Side-chain edits in a nanobody designed against a C-deglycosylation enzyme

The target was the beta subunit of a C-deglycosylation enzyme from Actinomycetes.

Target sequence: MFPERLLEAESLRPVPGGFTAALRLTWYRALPLSCIERITVTIDGQQVEQDAVRFSLGPVGPLPVAALAPLTDTWWYVLDSALLSVESAAAGEPGVHEISVVMGLHIPYLPVGGKPLVNLDTCAKQLEVAA

Starting nanobody (VHH), numbered sequentially along the chain: QVQLQESGGGLVQPGGSLRLSCAASGRITDDDISSWFRQAPGKEREFVATAILVIGLEFYADSVQGRFTVSRDNAKNTVYLQMNSLKPEDTAVYYCAIIKFGENNGYDTYWGQGTQVTVSS

Predicted structure:
């Protein structure tokens, strides 16, 4: 529910083979990592392959997003910064890139239509890569 | 422990309005989640509306969107459901629910006994 906080300000960093970003939980209460329904990344309008996206929180990870589903005992607290690592040749090109992240969180105590509510948030920021 | 008592149900004609109340015996805070559910005869209990005041969030079932409104009076420790433009398909027993959070991010859900709403000519 806090889309502007999904990507921490000034956290996008180019690295060899891609970039990293700091993520914050977009819900007002801590959730286990199993509540992460999806994290999708778009660079300049092109969605990155899911196998190129990795998530880390403290000692956990880097893991593919699909590997988070069984982690029912690892909690993401509101003040914790997670690390998103993205492999992309496109993000290595000089210039300014538009990075967009969509995160879906299921909220287990909010049933809507017999299923948990999925909280979706989108945040976009620019990544500058020097020539 | 929180005990919840709904009131304000009754018989109303189509197009009419009712205001349901849910009085709590324990304190309700802005961090608590207040919800309304309903159950028609022979059907599963279904979601109606939810409010989370601390983040200004409200959700409504598609079938009631634009007709029902949730609200709270903190001084009276009471949650409300305003139901306008009522239809025969709104006929059900309406239940109030409060979700309270404890330490370690655990939660408990407390239910009221229900109040009957009947929409009929």
């Amino acid at each position: 529910m806090f889309p502007e906080r999904l990507l921490e300000a000034e956290s996008l960093r180019p690295v060899p083979g891609g970039f990293t970003a700091a993520l914050r939980l977009t819900w007002y209460r801590a959730l286990p990592l199993s509540c992460i329904e999806r994290i999708t990344v778009t660079i300049d309008g092109q969605q990155v392959e899911q196998d190129a996206v990795r998530f880390s929180l403290g000692p956990v990870g880097p893991l593919p997003v699909a590997a988070l589903a069984p982690l029912t005992d690892t909690w993401w607290y509101v003040l914790d910064s997670a690390l998103l690592s993205v492999e992309s040749a496109a993000a290595g090109e000089p210039g300014v890139h538009e990075i967009s992240v969509v995160m879906g969180l299921h909220i287990p105590y909010l049933p809507v239509g017999g299923k948990p509510l999925v909280n979706l948030d989108t945040c976009a920021k620019q990544l500058e890569v020097a020539a | 422990q929180v005990q919840l008592q709904e009131s304000g149900g009754g018989l109303v004609q189509p197009g009419g309005s009712l205001r349901l109340s849910c009085a709590a015996s324990g304190r309700i805070t802005d961090d608590d989640i207040s919800s309304w559910f309903r159950q028609a005869p022979g059907k599963e209990r279904e979601f109606v509306a939810t409010a989370i005041l601390v983040i200004g969030l409200e959700f409504y079932a598609d079938s009631v969107q634009g007709r029902f409104t949730v609200s709270r009076d903190n001084a009276k420790n009471t949650v409300y459901l305003q139901m306008n433009s009522l239809k025969p398909e709104d006929t059900a027993v309406y239940y109030c629910a409060i979700i309270k959070f404890g330490e370690n991010n655990g939660y408990d859900t407390y239910w009221g006994q229900g109040t009957q709403v009947t929409v009929s000519s």

All structures and effects on binding described here came from computation, not experiment.

Trial 1 made Gly106Arg + Tyr107Pro in CDR3, where Gly106 had no steady target contact and Tyr107 packed against target Tyr109. The pair was computed to be favorable and became the parent, the base for further edits. Pro107 kept the Tyr109 contact, while Arg106 found no stable partner. Binder Asn105 gained a hydrogen bond to target Arg29 and contact with Ala30, although binder Phe37 left target Pro111. The loop may have become stiffer, but neither edit could be credited alone.

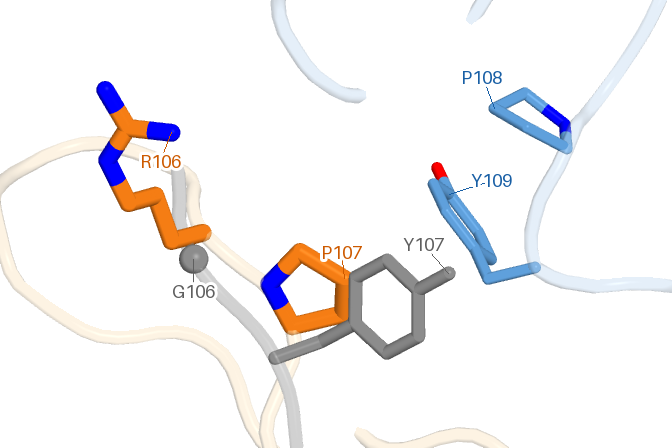
Gly106Arg + Tyr107Pro beside target Pro108 and Tyr109, with old side chains gray, new ones orange and target residues blue. In every panel, a dashed line is a polar contact in that particular model; the text goes by what most predictions agree on, which may be fewer bonds.

Trial 2, Ile55Tyr, changed a CDR2 residue lying against target Met1, Phe2, Trp27 and Tyr28. It was computed to be unfavorable. The tyrosine no longer reached Trp27, and binder Val54 lost target Tyr28. A compact branched chain probably fitted this largely aromatic patch better than a long polar ring.

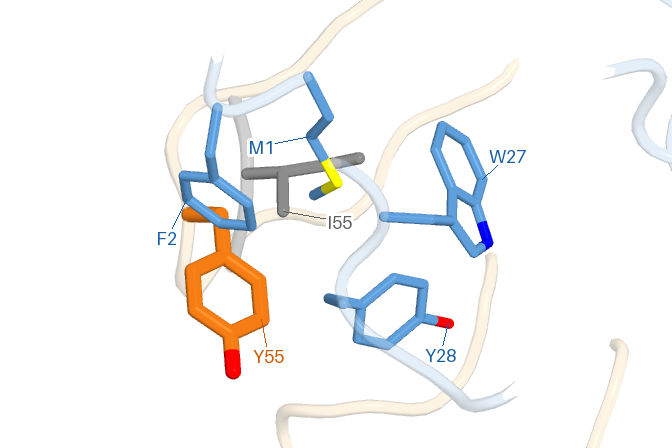
Ile55Tyr with target Met1, Phe2, Trp27 and Tyr28.

Trial 3 tested Asp31Glu in CDR1. The aspartate formed a salt bridge with target Arg29, and met target Tyr28 through packing and a backbone hydrogen bond. The computed effect was neutral. Glutamate lost the packing but kept both polar interactions, suggesting room for a longer acid.

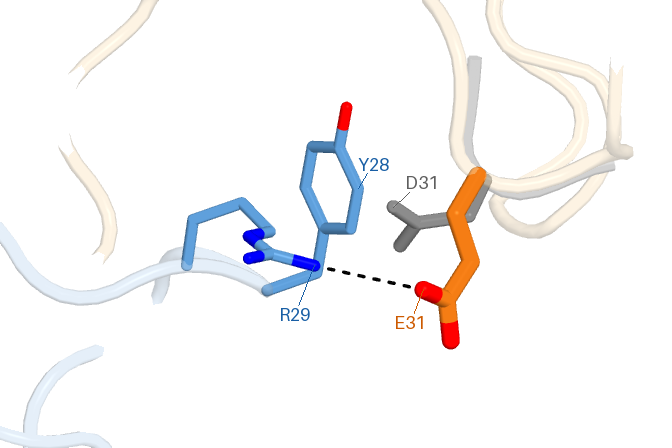
Asp31Glu with target Tyr28 and Arg29.

Trial 4 combined Asp31Trp + Phe59Tyr, altering the same aspartate and a CDR2 ring that rested on target Val112 and Leu117. This too was computed to be neutral. Tyr59 kept both contacts, and Trp31 held on to Tyr28 without the salt bridge, so the charge at position 31 appeared dispensable.

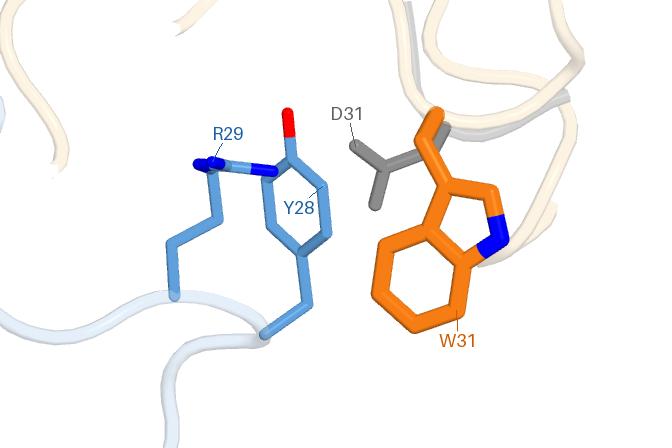
Asp31Trp with target Tyr28 and Arg29.

In trial 5, Ile33Arg replaced a CDR1 residue packed against target Tyr109 and Leu110. The edit was computed to be strongly unfavorable, and the nanobody could no longer be placed reliably on the target. Forcing a long, charged side chain into a hydrophobic contact was the likely cause.

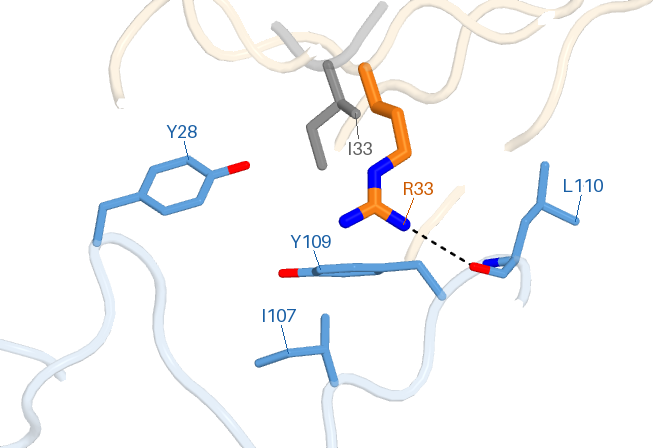
Ile33Arg with target Tyr28, Ile107, Tyr109 and Leu110.

Trial 6 made Ile99Met at a CDR3 position that also touched target Tyr109. It was computed to make little difference. Methionine preserved the contact, so branching seemed unnecessary here.

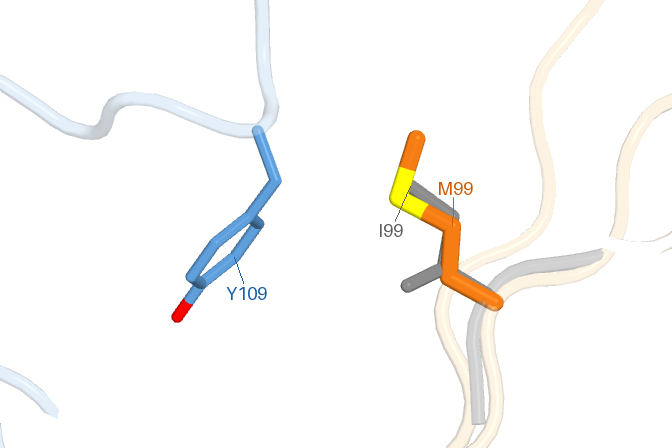
Ile99Met with target Tyr109.

Trial 7 introduced Asn105Tyr + Pro107Ile. Asn105 hydrogen-bonded to target Arg29 and touched Ala30 and Trp75, while Pro107 lay on target Tyr109. The combination was computed to be unfavorable. Tyr105 gave up the hydrogen bond and added contact with target Tyr77, and Ile107 stayed on Tyr109. The added bulk or the loss of proline's backbone restraint could have been responsible.

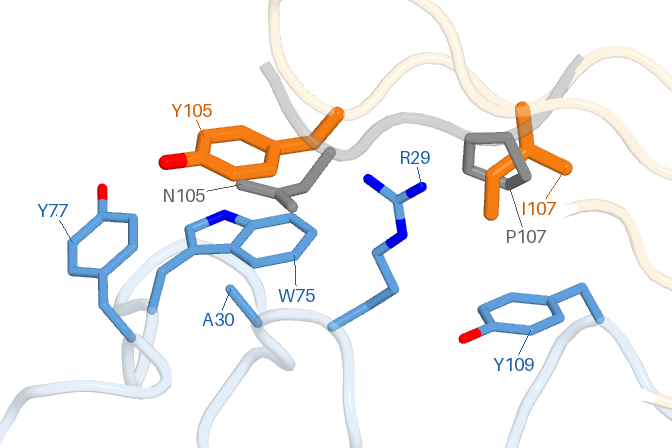
Asn105Tyr + Pro107Ile with target Arg29, Ala30, Trp75, Tyr77 and Tyr109.

Trial 8 enlarged two residues through Ile52Tyr + Phe101Trp. Ile52 in CDR2 packed on target Trp27 and Tyr28, and Phe101 in CDR3 on target Arg29 and Tyr109. The result was computed to be strongly unfavorable, with no dependable binding arrangement. Either larger ring may have crowded the interface.

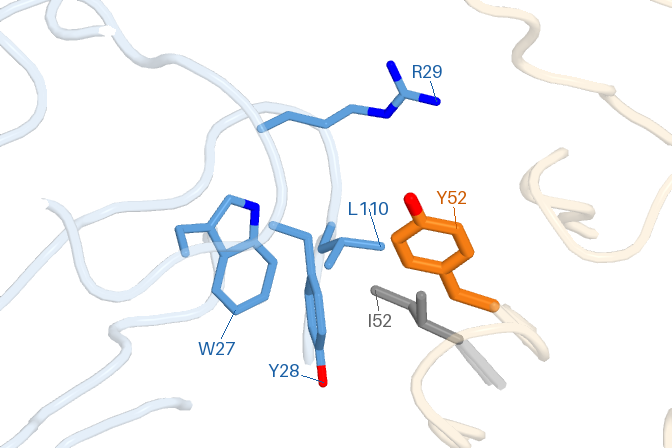
Ile52Tyr with target Trp27, Tyr28, Arg29 and Leu110.

Trial 9 paired Val54Leu + Ile99Asn, at positions touching target Tyr28 and Tyr109, respectively. The pair was computed to be neutral. Leu54 retained Tyr28, whereas Asn99 only grazed Tyr109. New hydrogen bonds from binder Asn104 to target Arg29 and from binder Arg106 to target Thr72 may have compensated, or position 99 may have contributed little.

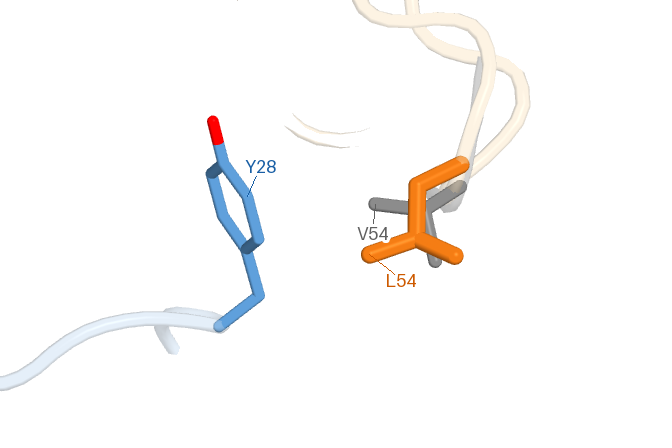
Val54Leu with target Tyr28.

Trial 10, Leu57Phe, changed a CDR2 residue in contact with target Met1 and Trp27. No clear change was computed. Phenylalanine kept both partners and reached target Leu117, while binder Ile55 lost target Trp27, apparently an even exchange of hydrophobic packing.

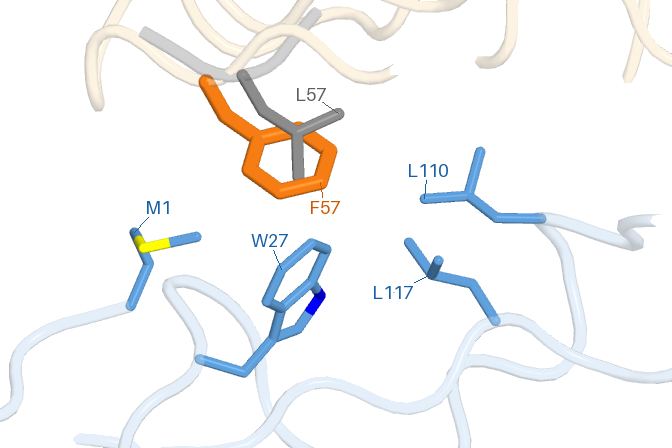
Leu57Phe with target Met1, Trp27, Leu110 and Leu117.

Trial 11 applied Asp31Tyr + Asn105Pro to the two residues that made polar contacts with target Arg29. The outcome was computed to be neutral. Both Arg29 interactions disappeared, but Tyr31 stayed on target Tyr28 and Pro105 packed on target Trp75 and Tyr77. A new salt bridge from binder Arg106 to target Asp73, with extra packing on target Leu110 and Pro111, may have offset the losses.

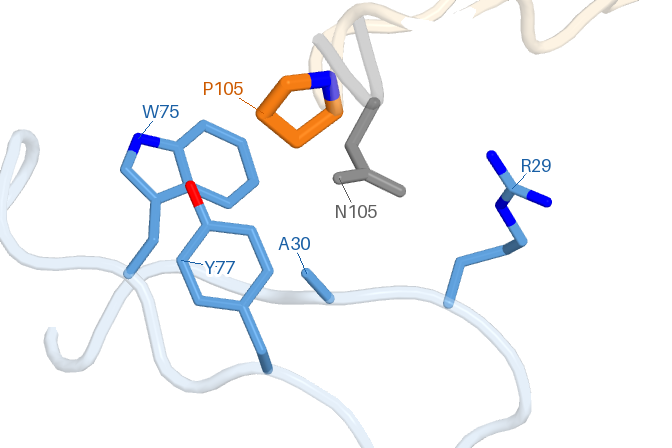
Asn105Pro with target Arg29, Ala30, Trp75 and Tyr77.

Trial 12 made Leu57Gln + Pro107Leu, replacing the leucine on target Met1 and Trp27 and the proline on target Tyr109. These edits were computed to be unfavorable. Leu107 still touched Tyr109, but Gln57 lost Trp27. A polar amide probably suited that surface poorly, although removing the proline could equally have mattered.

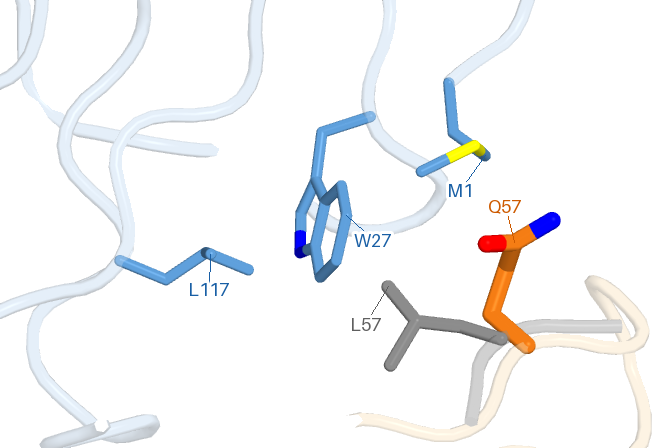
Leu57Gln with target Met1, Trp27 and Leu117.

In trial 13, Phe101Gly removed the ring that lay against target Arg29 and Tyr109. This was computed to be unfavorable. Glycine scarcely reached Arg29 and lost Tyr109, and binder Ile33 and Asn105 also shed packing contacts. Binder Asp31 and Asp32 made new polar contacts with Arg29, which apparently could not replace the ring.

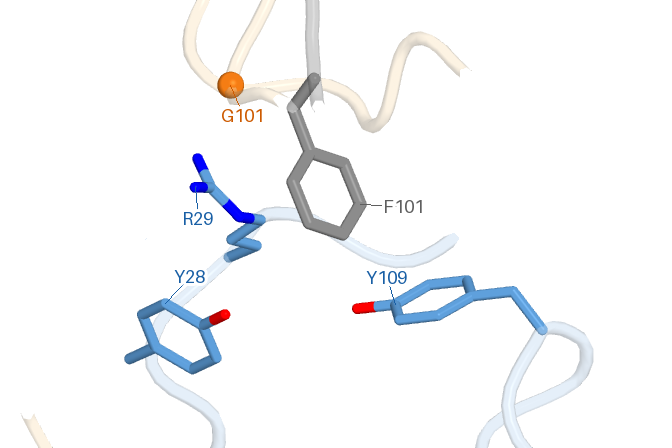
Phe101Gly with target Tyr28, Arg29 and Tyr109.

Trial 14 tested Phe101Leu + Pro107Gly, changing both that ring and the proline that shared target Tyr109 with it. The computed effect was unfavorable. Leu101 kept the ring's partners, but Gly107 had no steady contact, and binder Asp31 lost its backbone hydrogen bond to target Tyr28. A looser loop and the loss of a flat aromatic face were both plausible causes.

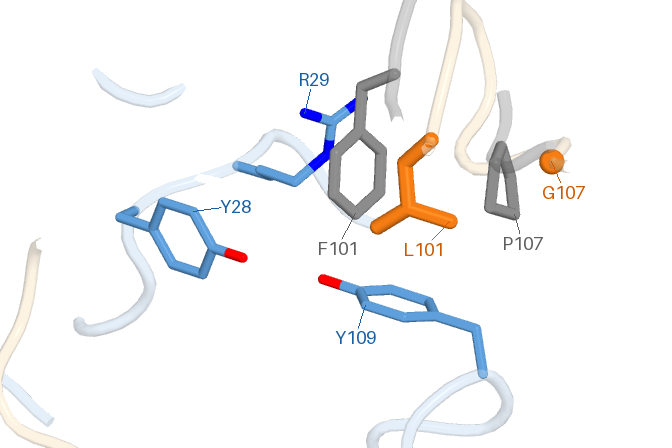
Phe101Leu + Pro107Gly with target Tyr28, Arg29 and Tyr109.

Trial 15 combined Leu57Trp + Phe101Ile, at the positions facing target Met1 and Trp27 and target Arg29 and Tyr109, respectively. It was computed to be unfavorable, even though both residues kept those partners and Trp57 added target Leu110 and Leu117. Binder Asp31 again lost its hydrogen bond to target Tyr28, and binder Asn105 switched its own from target Arg29 to Ala30. The pattern suggested that phenylalanine's shape helped position neighboring residues, although Trp57 was not tested separately.

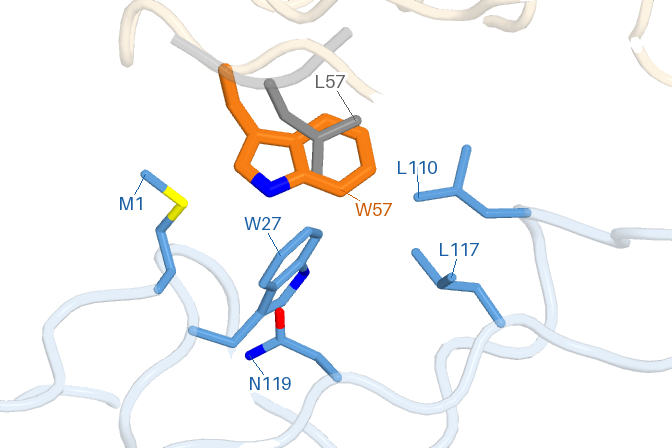
Leu57Trp with target Met1, Trp27, Leu110, Leu117 and Asn119.

Trial 16 made Asn105Asp, at the amide that hydrogen-bonded to target Arg29 and touched Ala30 and Trp75. The edit was computed to be favorable and was carried into the parent. Asp105 left Trp75 but packed on Arg29 and Ala30, forming a salt bridge with the former and a hydrogen bond to the backbone of the latter. Binder Phe37, Thr50 and Asn104 gained contact with target Pro111, Leu110 and Tyr77, respectively. Adding a complementary charge with almost no change in size probably explained the gain.

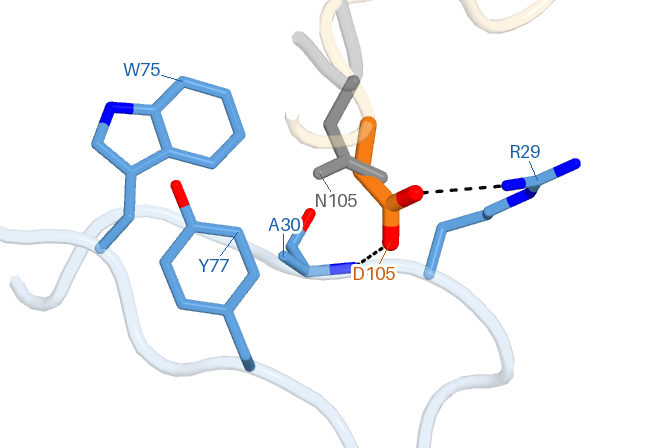
Asn105Asp with target Arg29, Ala30, Trp75 and Tyr77.

Trial 17 introduced Ile52Tyr + Asp105Asn, replacing the isoleucine on target Trp27 and Tyr28 and the acid paired with target Arg29. The pair was computed to be strongly unfavorable. Asn105 retained only a hydrogen bond to Arg29, while Tyr52 hydrogen-bonded to Tyr28 and Arg29 and traded Trp27 for target Leu110. The drop exceeded that expected from undoing trial 16, which implicated Tyr52, also present in trial 8.

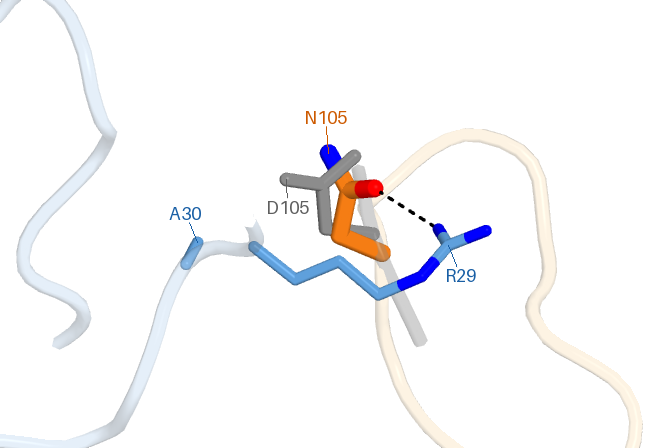
Asp105Asn with target Arg29 and Ala30.

Trial 18 tested Phe59Thr + Arg106Tyr. In the current parent, Phe59 touched target Leu117, and Arg106 lay on target Trp75 and hydrogen-bonded to Tyr77. The edits were computed to be neutral and were not kept. Thr59 contacted target Val112 instead, and Tyr106 kept only Trp75, suggesting that both positions were permissive.

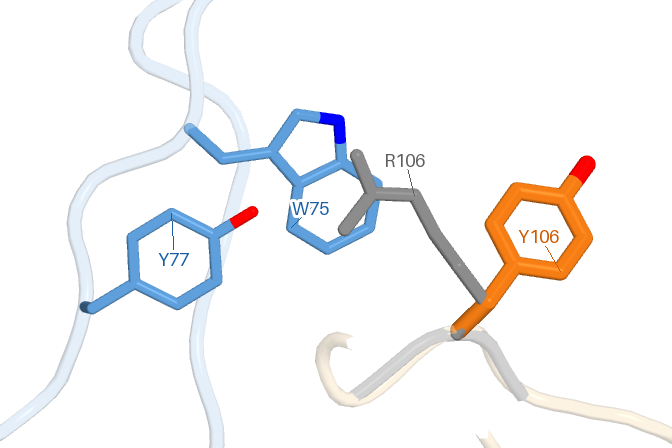
Arg106Tyr with target Trp75 and Tyr77.

The best design overall was that of trial 16, carrying Asn105Asp + Gly106Arg + Tyr107Pro. It was computed to be far more favorable than the starting nanobody, with a confidently predicted interface.

Final sequence: QVQLQESGGGLVQPGGSLRLSCAASGRITDDDISSWFRQAPGKEREFVATAILVIGLEFYADSVQGRFTVSRDNAKNTVYLQMNSLKPEDTAVYYCAIIKFGENDRPDTYWGQGTQVTVSS

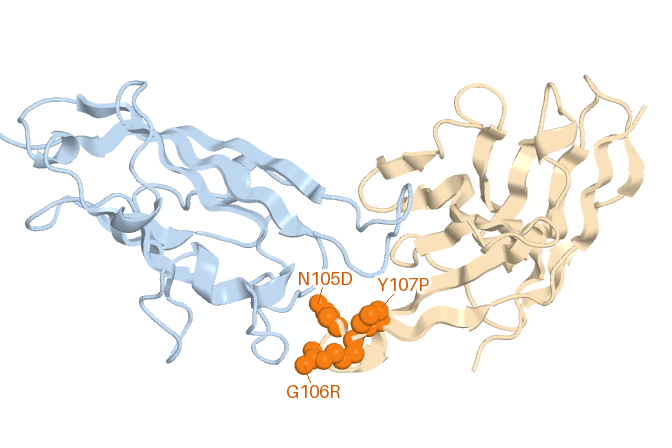
The final complex, with the target pale blue, the nanobody pale orange and the side chains that differ from the start as orange spheres.

Overall, the predictions favored closely fitted hydrophobic side chains on the target's loops. Binder Ile52 and Ile55 suited the patch around target Trp27 and Tyr28, binder Ile33 suited target Tyr109 and Leu110, and binder Phe101 spanned target Arg29 and Tyr109. Framework residues Phe37 and Phe47 covered target Pro111, though they were never varied. In CDR3, the predictions favored aspartate at 105 to pair with target Arg29 and, less certainly, proline at 107, which was only ever changed alongside other edits. Position 57 accepted leucine or phenylalanine, and positions 31, 54, 59, 99 and 106 tolerated the substitutions tried. The predictions argued against arginine at 33, tyrosine at 52 or 55, and giving up Phe101, and new contacts alone did not ensure better predicted binding.